Mutating a minibinder against a bacterial PC4 C-terminal domain-containing protein

The starting design was a helical minibinder of 93 residues, set against the strands, loops and one helix of a bacterial transcriptional coactivator p15 (PC4) C-terminal domain-containing protein. All the complexes here were modeled, so structures and binding outcomes alike are predictions rather than measurements.

Target sequence: MSYIKPKMVTSPKSSLSKIVKVHRDEGAGEWSLAELEWDNYIRLGVRWNGDSNNPIGNPQSRGISTWFILPDEIAEAVKEKLKL

Starting binder: NLPQDPFKSGEEFQRVATKAVLEMLRRVREEGLTPEQVVEEVAKMGESTAFAVLVHVAALAVKRGDEEYLKELNRLALERGFPYDLEKFFEPQ

Here is the predicted structure of the unmutated complex.
């Protein structure tokens, strides 16, 4: 099954310095959720992993996989709902 | 078929997608956009921007405890061809 492992989603280097912890990686066609060191803060990032139709997943920029950084209010709600 | 985003960098994506998210959240909160209206709007967006908006509107529905809104949003987005199971994202492991 084709998809990009969250540990390999290291772009953009200008913002993302470290993937601190992968909370979820549910495989192809599924979600990933991770704590990232982003712009010198620990942030919660989310992505859809991709599948055989779209192996890069979302979000992406010019064919390069990246993360969407959840605003703090939303990140708090996600952590609470998922018991993190 | 979903339009492609024209971003030159991940930084541009974050800026543009955050703006789209904030505006859509405002419209849902203040104008009462339905799941159908949200899906029609995101279908016009680039694929990565639509992803960001859908996740955040779903999260707002979860925060409000509005299970019917989340269920309809998920159903309509999948029907429109978005591959994201928004309900599954919010299920604890």
């Amino acid at each position: 099954m084709s998809y990009i492992k969250p540990k390999m989603v290291t772009s953009p280097k200008s913002s993302l310095s470290k993937i601190v912890k992968v909370h979820r990686d549910e495989g192809a066609g599924e979600w990933s959720l991770a704590e990232l060191e982003w712009d010198n803060y620990i942030r919660l990032g989310v992505r859809w992993n991709g599948d055989s139709n779209n192996p890069i997943g979302n979000p992406q920029s010019r064919g390069i996989s990246t993360w969407f950084i959840l605003p703090d209010e939303i990140a708090e709600a996600v952590k609470e709902k998922l018991k993190l | 078929n979903l339009p492609q985003d024209p971003f030159k960098s991940g930084e541009e994506f974050q800026r543009v997608a955050t703006k789209a998210v904030l505006e859509m959240l405002r419209r849902v909160r203040e104008e009462g956009l339905t799941p159908e209206q949200v899906v029609e709007e995101v279908a016009k967006m680039g694929e990565s921007t639509a992803f960001a908006v859908l996740v955040h509107v779903a999260a707002l529905a979860v925060k409000r405890g509005d299970e019917e809104y989340l269920k309809e949003l998920n159903r309509l987005a999948l029907e429109r061809g978005f591959p994201y199971d928004l309900e599954k994202f919010f299920e604890p492991q």

The binder's first helix lay over the target's Pro12, Pro59 and Phe68. Its third helix crossed the middle of the site, with Phe51 nestled among the target's Trp31, Val46, Arg47, Trp48, Asn58 and Pro59. Near the binder's C-terminus, Tyr84, Leu86 and Phe89 joined Val55 around the target's Trp31. Each mutant was built on the best design so far, which I call the baseline, and compared with it.

A52E+L86M was a predicted loss for binding. On the binder, Glu52 still touched the target's Phe68 and Met86 still touched its Trp31, but Ala17 lost contact with Phe68, as did Phe51 with the target's Val46. A carboxylate beside an aromatic ring is a plausible liability, although the methionine could also have been responsible.

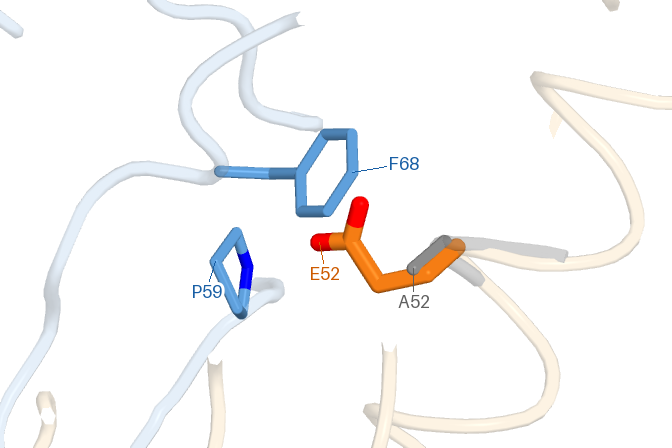
A52E near the target's Pro59 and Phe68, with the old side chain in gray, the new one in orange and target residues in blue. Here and below, any dashes link polar atoms that lie close in one sampled model; the discussion ignores those that don't recur across predictions.

Versus the baseline, S9T+Y84H+E91S was predicted to bind equally well. Binder Thr9 kept the backbone hydrogen bond to the target's Ser61, and Ser91 gained one to its Arg24. Like tyrosine, His84 rested against the target's Trp31 and Trp48 and hydrogen-bonded to Asn58, and it added a bond to Trp48. A smaller polar ring apparently did the same job.

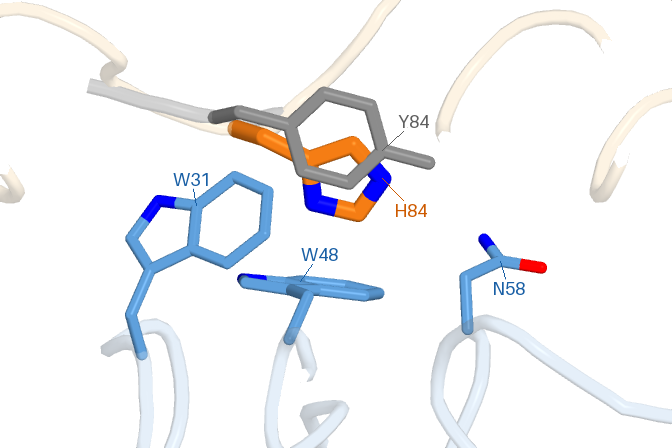
Y84H with the target's Trp31, Trp48 and Asn58.

The A52V mutation spared predicted affinity for the target. Valine leaned on the target's Phe68 as alanine had, suggesting room for a little more nonpolar bulk. Binder Gln14 lost its contacts with the target's Trp38 and Trp67, and binder Arg29 its salt bridge to Glu73, at no evident net cost.

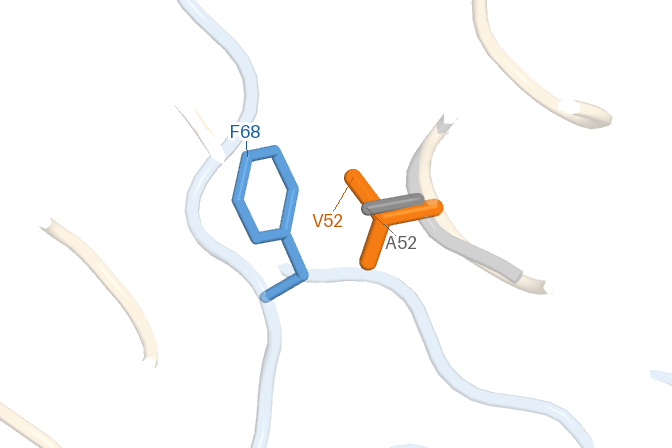
A52V beside the target's Phe68.

With K63Y, predicted binding stayed put. The binder's Lys63 had formed a salt bridge with the target's Glu73, whereas tyrosine found no lasting partner. Binder Arg29 also let go of Glu73, so those charge pairs seemed dispensable, as solvent-exposed ones often are.

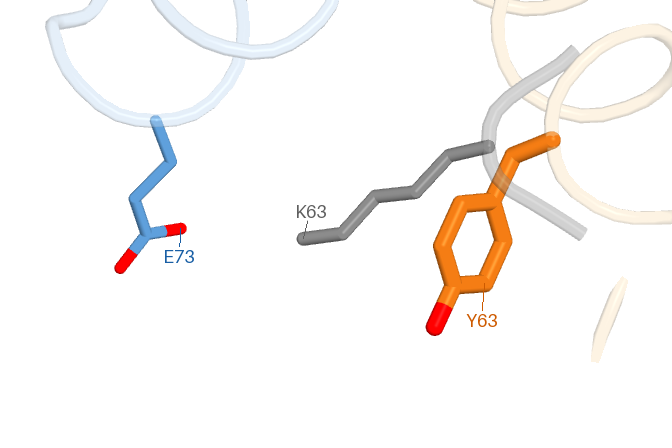
K63Y and the target's Glu73.

The modeled complex with L86W was likely looser than the baseline's. Tryptophan still met the target's Trp31, as leucine had, but the binder's Phe89 lost contact with the target's Val78. The big indole may have disturbed the neighboring packing. Both replacements here, methionine and tryptophan, appeared in poorer mutants, hinting that leucine's shape fitted best.

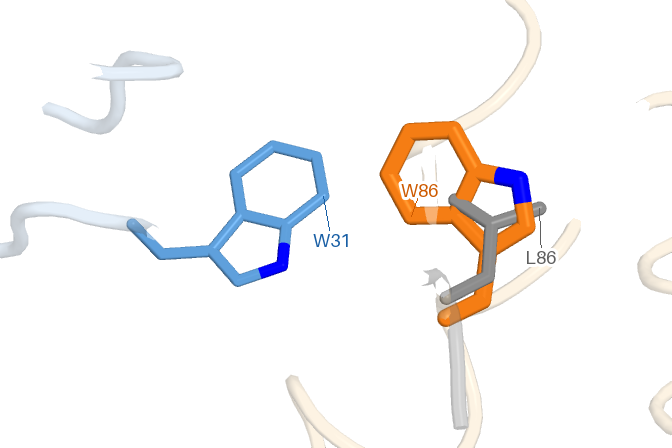
L86W next to the target's Trp31.

F90R was a loss for predicted binding. The binder's Phe90 had lain against the target's Lys81, whose long aliphatic stem can support a ring. Arginine would bring like charges together and remove that hydrophobic cover. This remains an inference, because the mutant could not be placed reliably on the target.

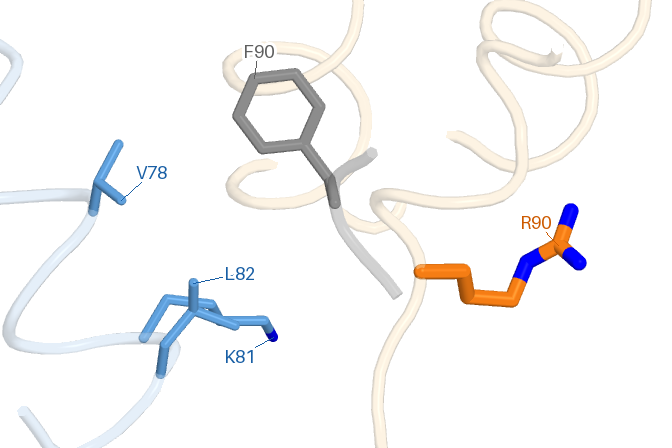
F90R with the target's Val78, Lys81 and Leu82.

Against the baseline, K8D+V55D+Q93S was predicted to bind far worse. Originally, binder Lys8 had grazed the target's Ser61 and Arg62, Val55 had pressed against its Trp31, and Gln93 had contacted its Arg24 and Glu26. The mutant's position was too uncertain to read new contacts from. Burying a charge beside Trp31 makes V55D my main suspect, but it was never tested alone.

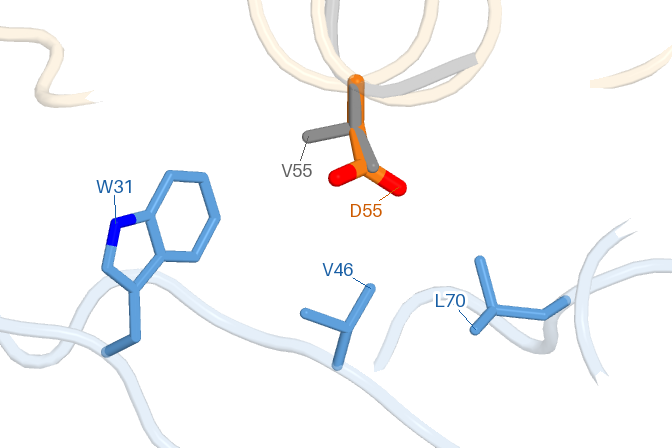
V55D, with the mutant laid onto the earlier design's pose, near the target's Trp31, Val46 and Leu70.

The F13M+F89Y mutations left predicted affinity about the same. Binder Met13 held on to the target's Pro59 but no longer reached Phe68. Tyr89 kept the target's Trp31 and the backbone hydrogen bond to Arg24, while giving up Val46 and Val78. A new backbone bond from binder Gly10 to the target's Ser61 may have compensated. The baseline was still the starting design.

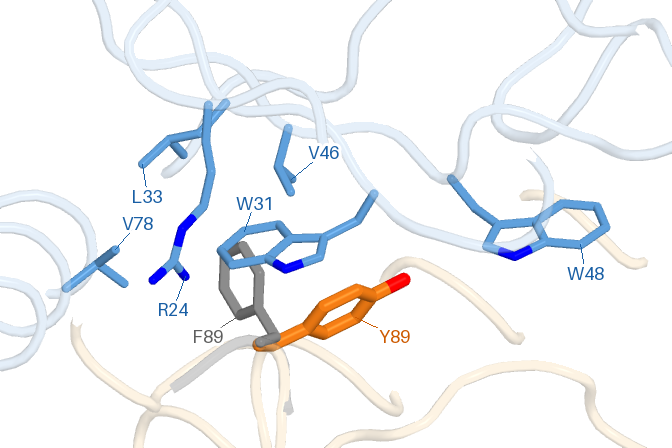
F89Y among the target's Arg24, Trp31, Leu33, Val46, Trp48 and Val78.

With K8E+G10P, predicted binding went up. Binder Lys8 and Gly10 had only brushed the target. Now Glu8 formed a salt bridge with the target's Arg62, and Pro10 settled against its Pro12, Ser61 and Thr66. The charge reversal suited the nearby arginine, while proline offers nonpolar surface and can stiffen the start of a helix. Either could have helped, and both were carried into the new baseline.

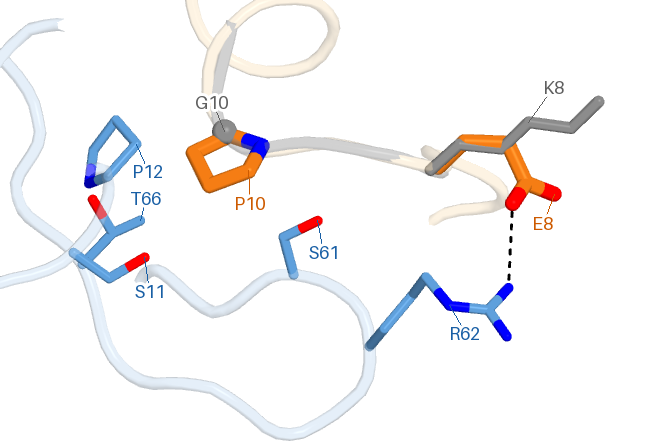
G10P and K8E with the target's Ser11, Pro12, Ser61, Arg62 and Thr66.

The complex bearing H56G was predicted to be far tighter than the baseline's. The binder's His56 had contacted the target's Phe68, Pro71 and Ile74, whereas glycine just skimmed Ile74. Elsewhere, binder Val21 reached the target's Phe68 and binder Phe90 its Val78, while binder Gln14 and Lys63 lost the target's Phe68 and Ala77, respectively.

Glycine usually destabilizes a helix, so why would it help? My reading is that the bulky, polar imidazole had been wedged against a hydrophobic patch, and removing it let the surfaces seat better. A residue can touch several partners and still be in the way. H56G joined the baseline.

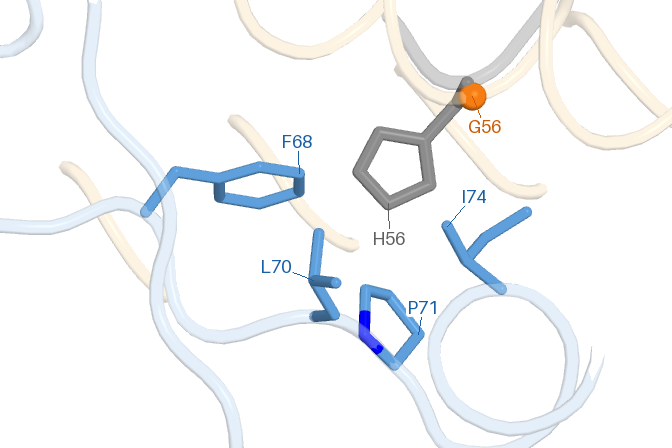
H56G facing the target's Phe68, Leu70, Pro71 and Ile74.

E11T+R29H+S48E was binding-neutral in the prediction. Binder Thr11 gave up the target's Pro12 and Ser14 for a faint touch on Ser15, and His29 dropped the salt bridge to the target's Glu73. Binder Glu48 stayed against the target's Pro59 and hydrogen-bonded to Gln60, but lacked serine's bond to Asn58, which binder Glu47 now engaged through a backbone bond. These polar contacts appeared fairly exchangeable.

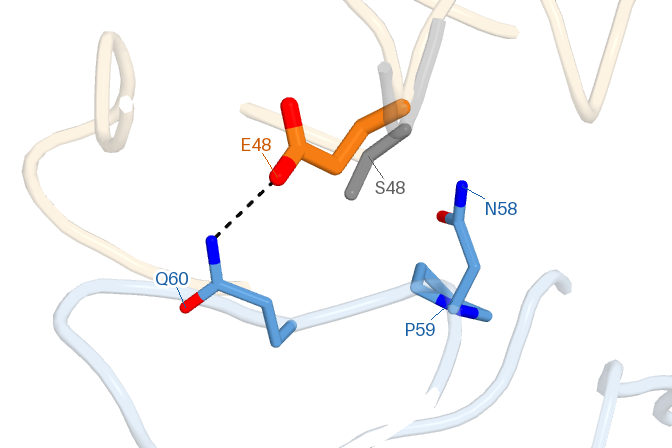
S48E with the target's Asn58, Pro59 and Gln60.

Versus the baseline, A43E was expected to bind equally well. This position in the binder's second helix had no persistent contact with the target as either alanine or glutamate, which probably explains the indifference. Binder Gln14 did lose its hydrogen bond to the backbone of the target's Trp67.

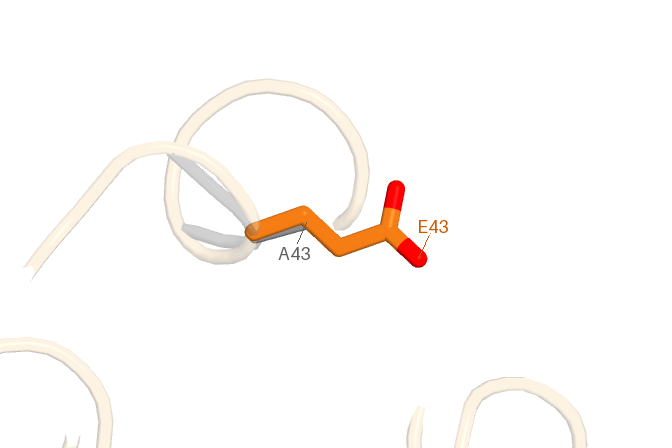
A43E, with no target residue close enough to be drawn.

The Q14N+Y84W mutations spared computed affinity. Binder Asn14 preserved glutamine's hydrogen bonds to the backbone of the target's Trp67 and Ile69, though the shorter side chain no longer reached Trp38. Binder Trp84 retained tyrosine's contacts with the target's Trp31, Trp48 and Asn58, and Glu47 gained hydrogen bonds to the target's Asn54 and Asn58. Both swaps largely conserved the existing chemistry.

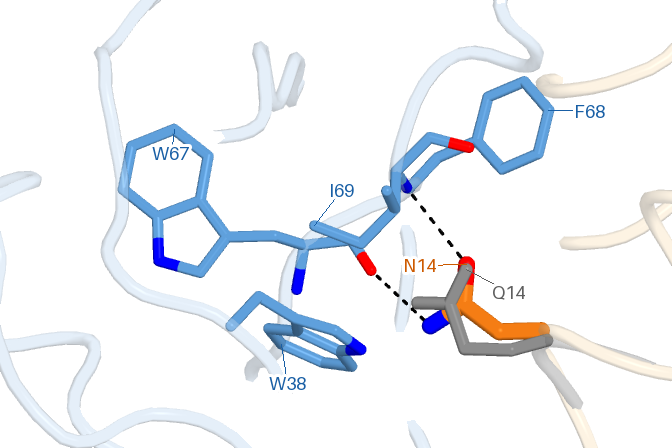
Q14N with the target's Trp38, Trp67, Phe68 and Ile69.

With Y84S, predicted binding went down. Binder Ser84 still touched the target's Trp31 and Trp48 but lost the hydrogen bond to Asn58, and new bonds from binder Glu47 to the target's Asn54 and Asn58 did not make up for it. Since histidine and tryptophan had been tolerated, the position probably needed a ring that could cover the tryptophans and extend a polar group to Asn58.

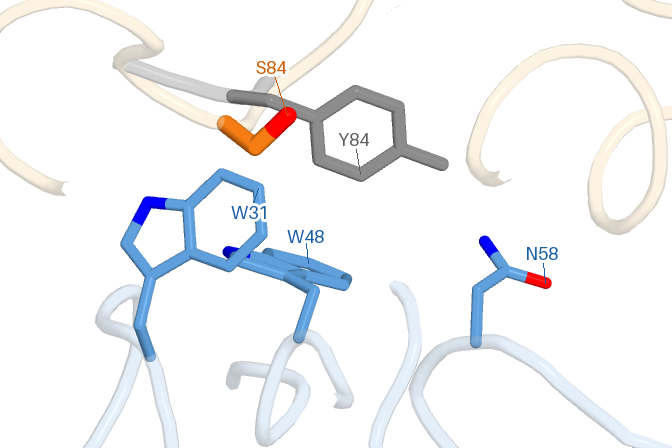
Y84S with the target's Trp31, Trp48 and Asn58.

The modeled complex with Q14N+S48D+E91R was likely tighter than the baseline's. Binder Asn14 again bonded to the backbone of the target's Trp67 and Ile69, Asp48 kept serine's contacts with the target's Asn58, Pro59 and Gln60, and Arg91 hardly met the target, like glutamate before it. The additions came elsewhere: binder Phe7 made a backbone hydrogen bond to the target's Ser61, Glu11 bonded to its Ser15, and Thr18 reached its Pro71. The first helix may have seated more closely, but the contacts did not single out one mutation. All three entered the baseline.

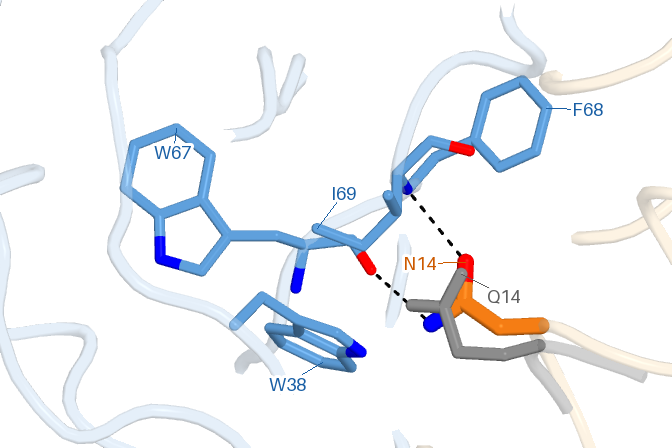
Q14N near the target's Trp38, Trp67, Phe68 and Ile69.

D85N was neutral for predicted binding. Both residues made a backbone hydrogen bond to the target's Trp31, so the charge of this binder side chain seemed to matter little.

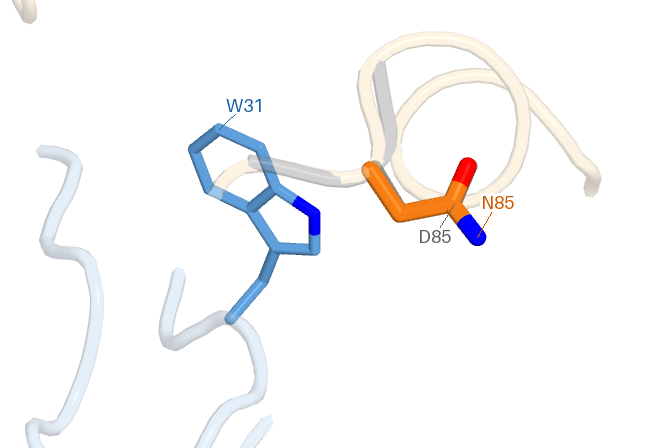
D85N beside the target's Trp31.

Compared with the baseline, N14Q+Y84W was predicted to bind about as well. Binder Gln14 bonded to the backbone of the target's Ile69 but not Trp67, and Trp84 matched tyrosine's contacts. Binder Glu11, Thr18 and Pro83 lost the target's Ser15, Pro71 and Trp48, respectively. The tie suggested that asparagine alone had not driven the earlier gain.

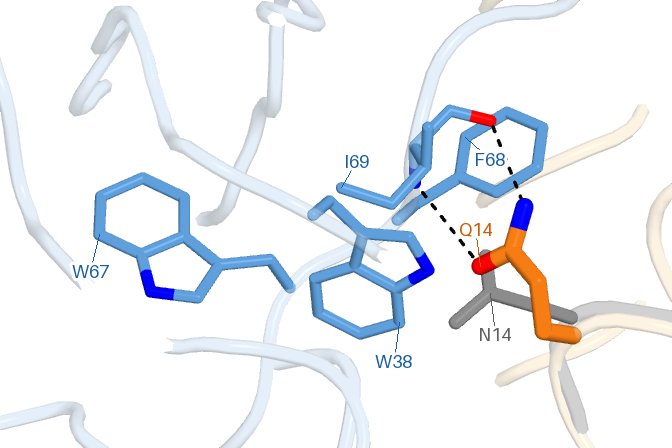
N14Q with the target's Trp38, Trp67, Phe68 and Ile69.

The A17N+E47A mutations compromised predicted affinity. Binder Ala17 had sat against the target's Phe68, while Asn17 made no stable contact. Binder Glu47 had lain along the target's Asn58 and hydrogen-bonded to it, but alanine scarcely reached it. Although binder Phe51 picked up Phe68, the mutant had traded away both a nonpolar contact and a polar one, and either loss could have mattered.

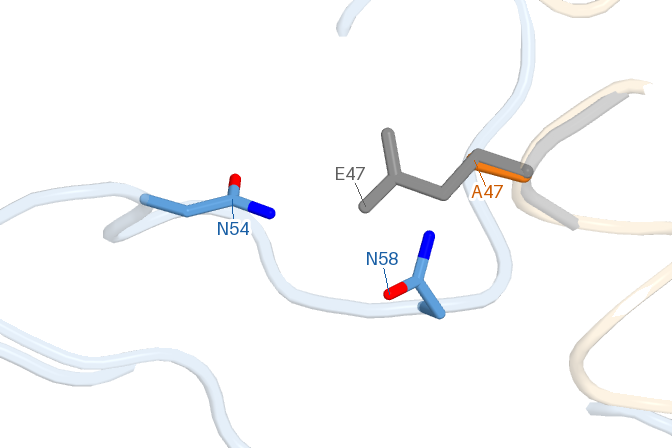
E47A near the target's Asn54 and Asn58.

The best design overall carried K8E+G10P+Q14N+S48D+H56G+E91R. It was predicted to bind far better than the start, with a confidently modeled interface, although the salt bridge from binder Glu8 was no longer among its contacts.

Final binder: NLPQDPFESPEEFNRVATKAVLEMLRRVREEGLTPEQVVEEVAKMGEDTAFAVLVGVAALAVKRGDEEYLKELNRLALERGFPYDLEKFFRPQ

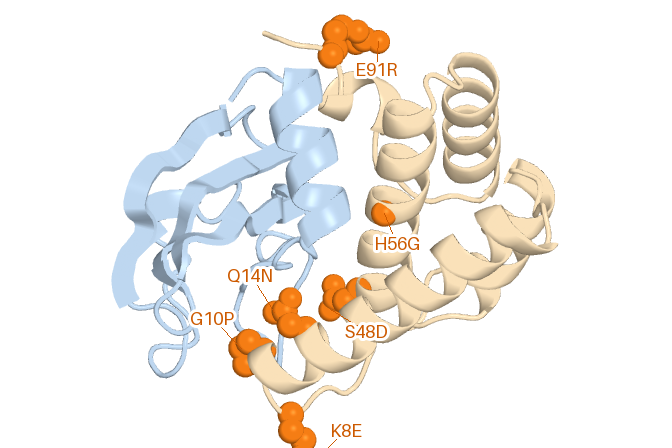
The whole final complex, with the target in pale blue, the binder in pale orange and side chains that differ from the start as orange spheres.

For this target, the predictions favored a well-fitted hydrophobic center. The binder's Phe51, Val55, Leu86 and Phe89 covered the target's Trp31 and its neighbors, though Phe51 was never varied. Binder position 84 did best with a ring capable of hydrogen bonding, and position 90 with its phenylalanine against the target's Val78 and Lys81. Around the target's Phe68, small nonpolar residues at binder positions 17 and 52 were favored, and the clearest single gain came from glycine at 56.

At the rim, the predictions favored binder Glu8 with Pro10, an amide at 14 facing the target's backbone, and polar side chains at 47 and 48 near the target's Asn58 and Gln60. Salt bridges to the target's Glu73 looked optional. They argued against extra bulk at binder position 86, histidine at 56, a small residue at 84 and arginine at 90, and, less certainly, against acids at 52 and 55.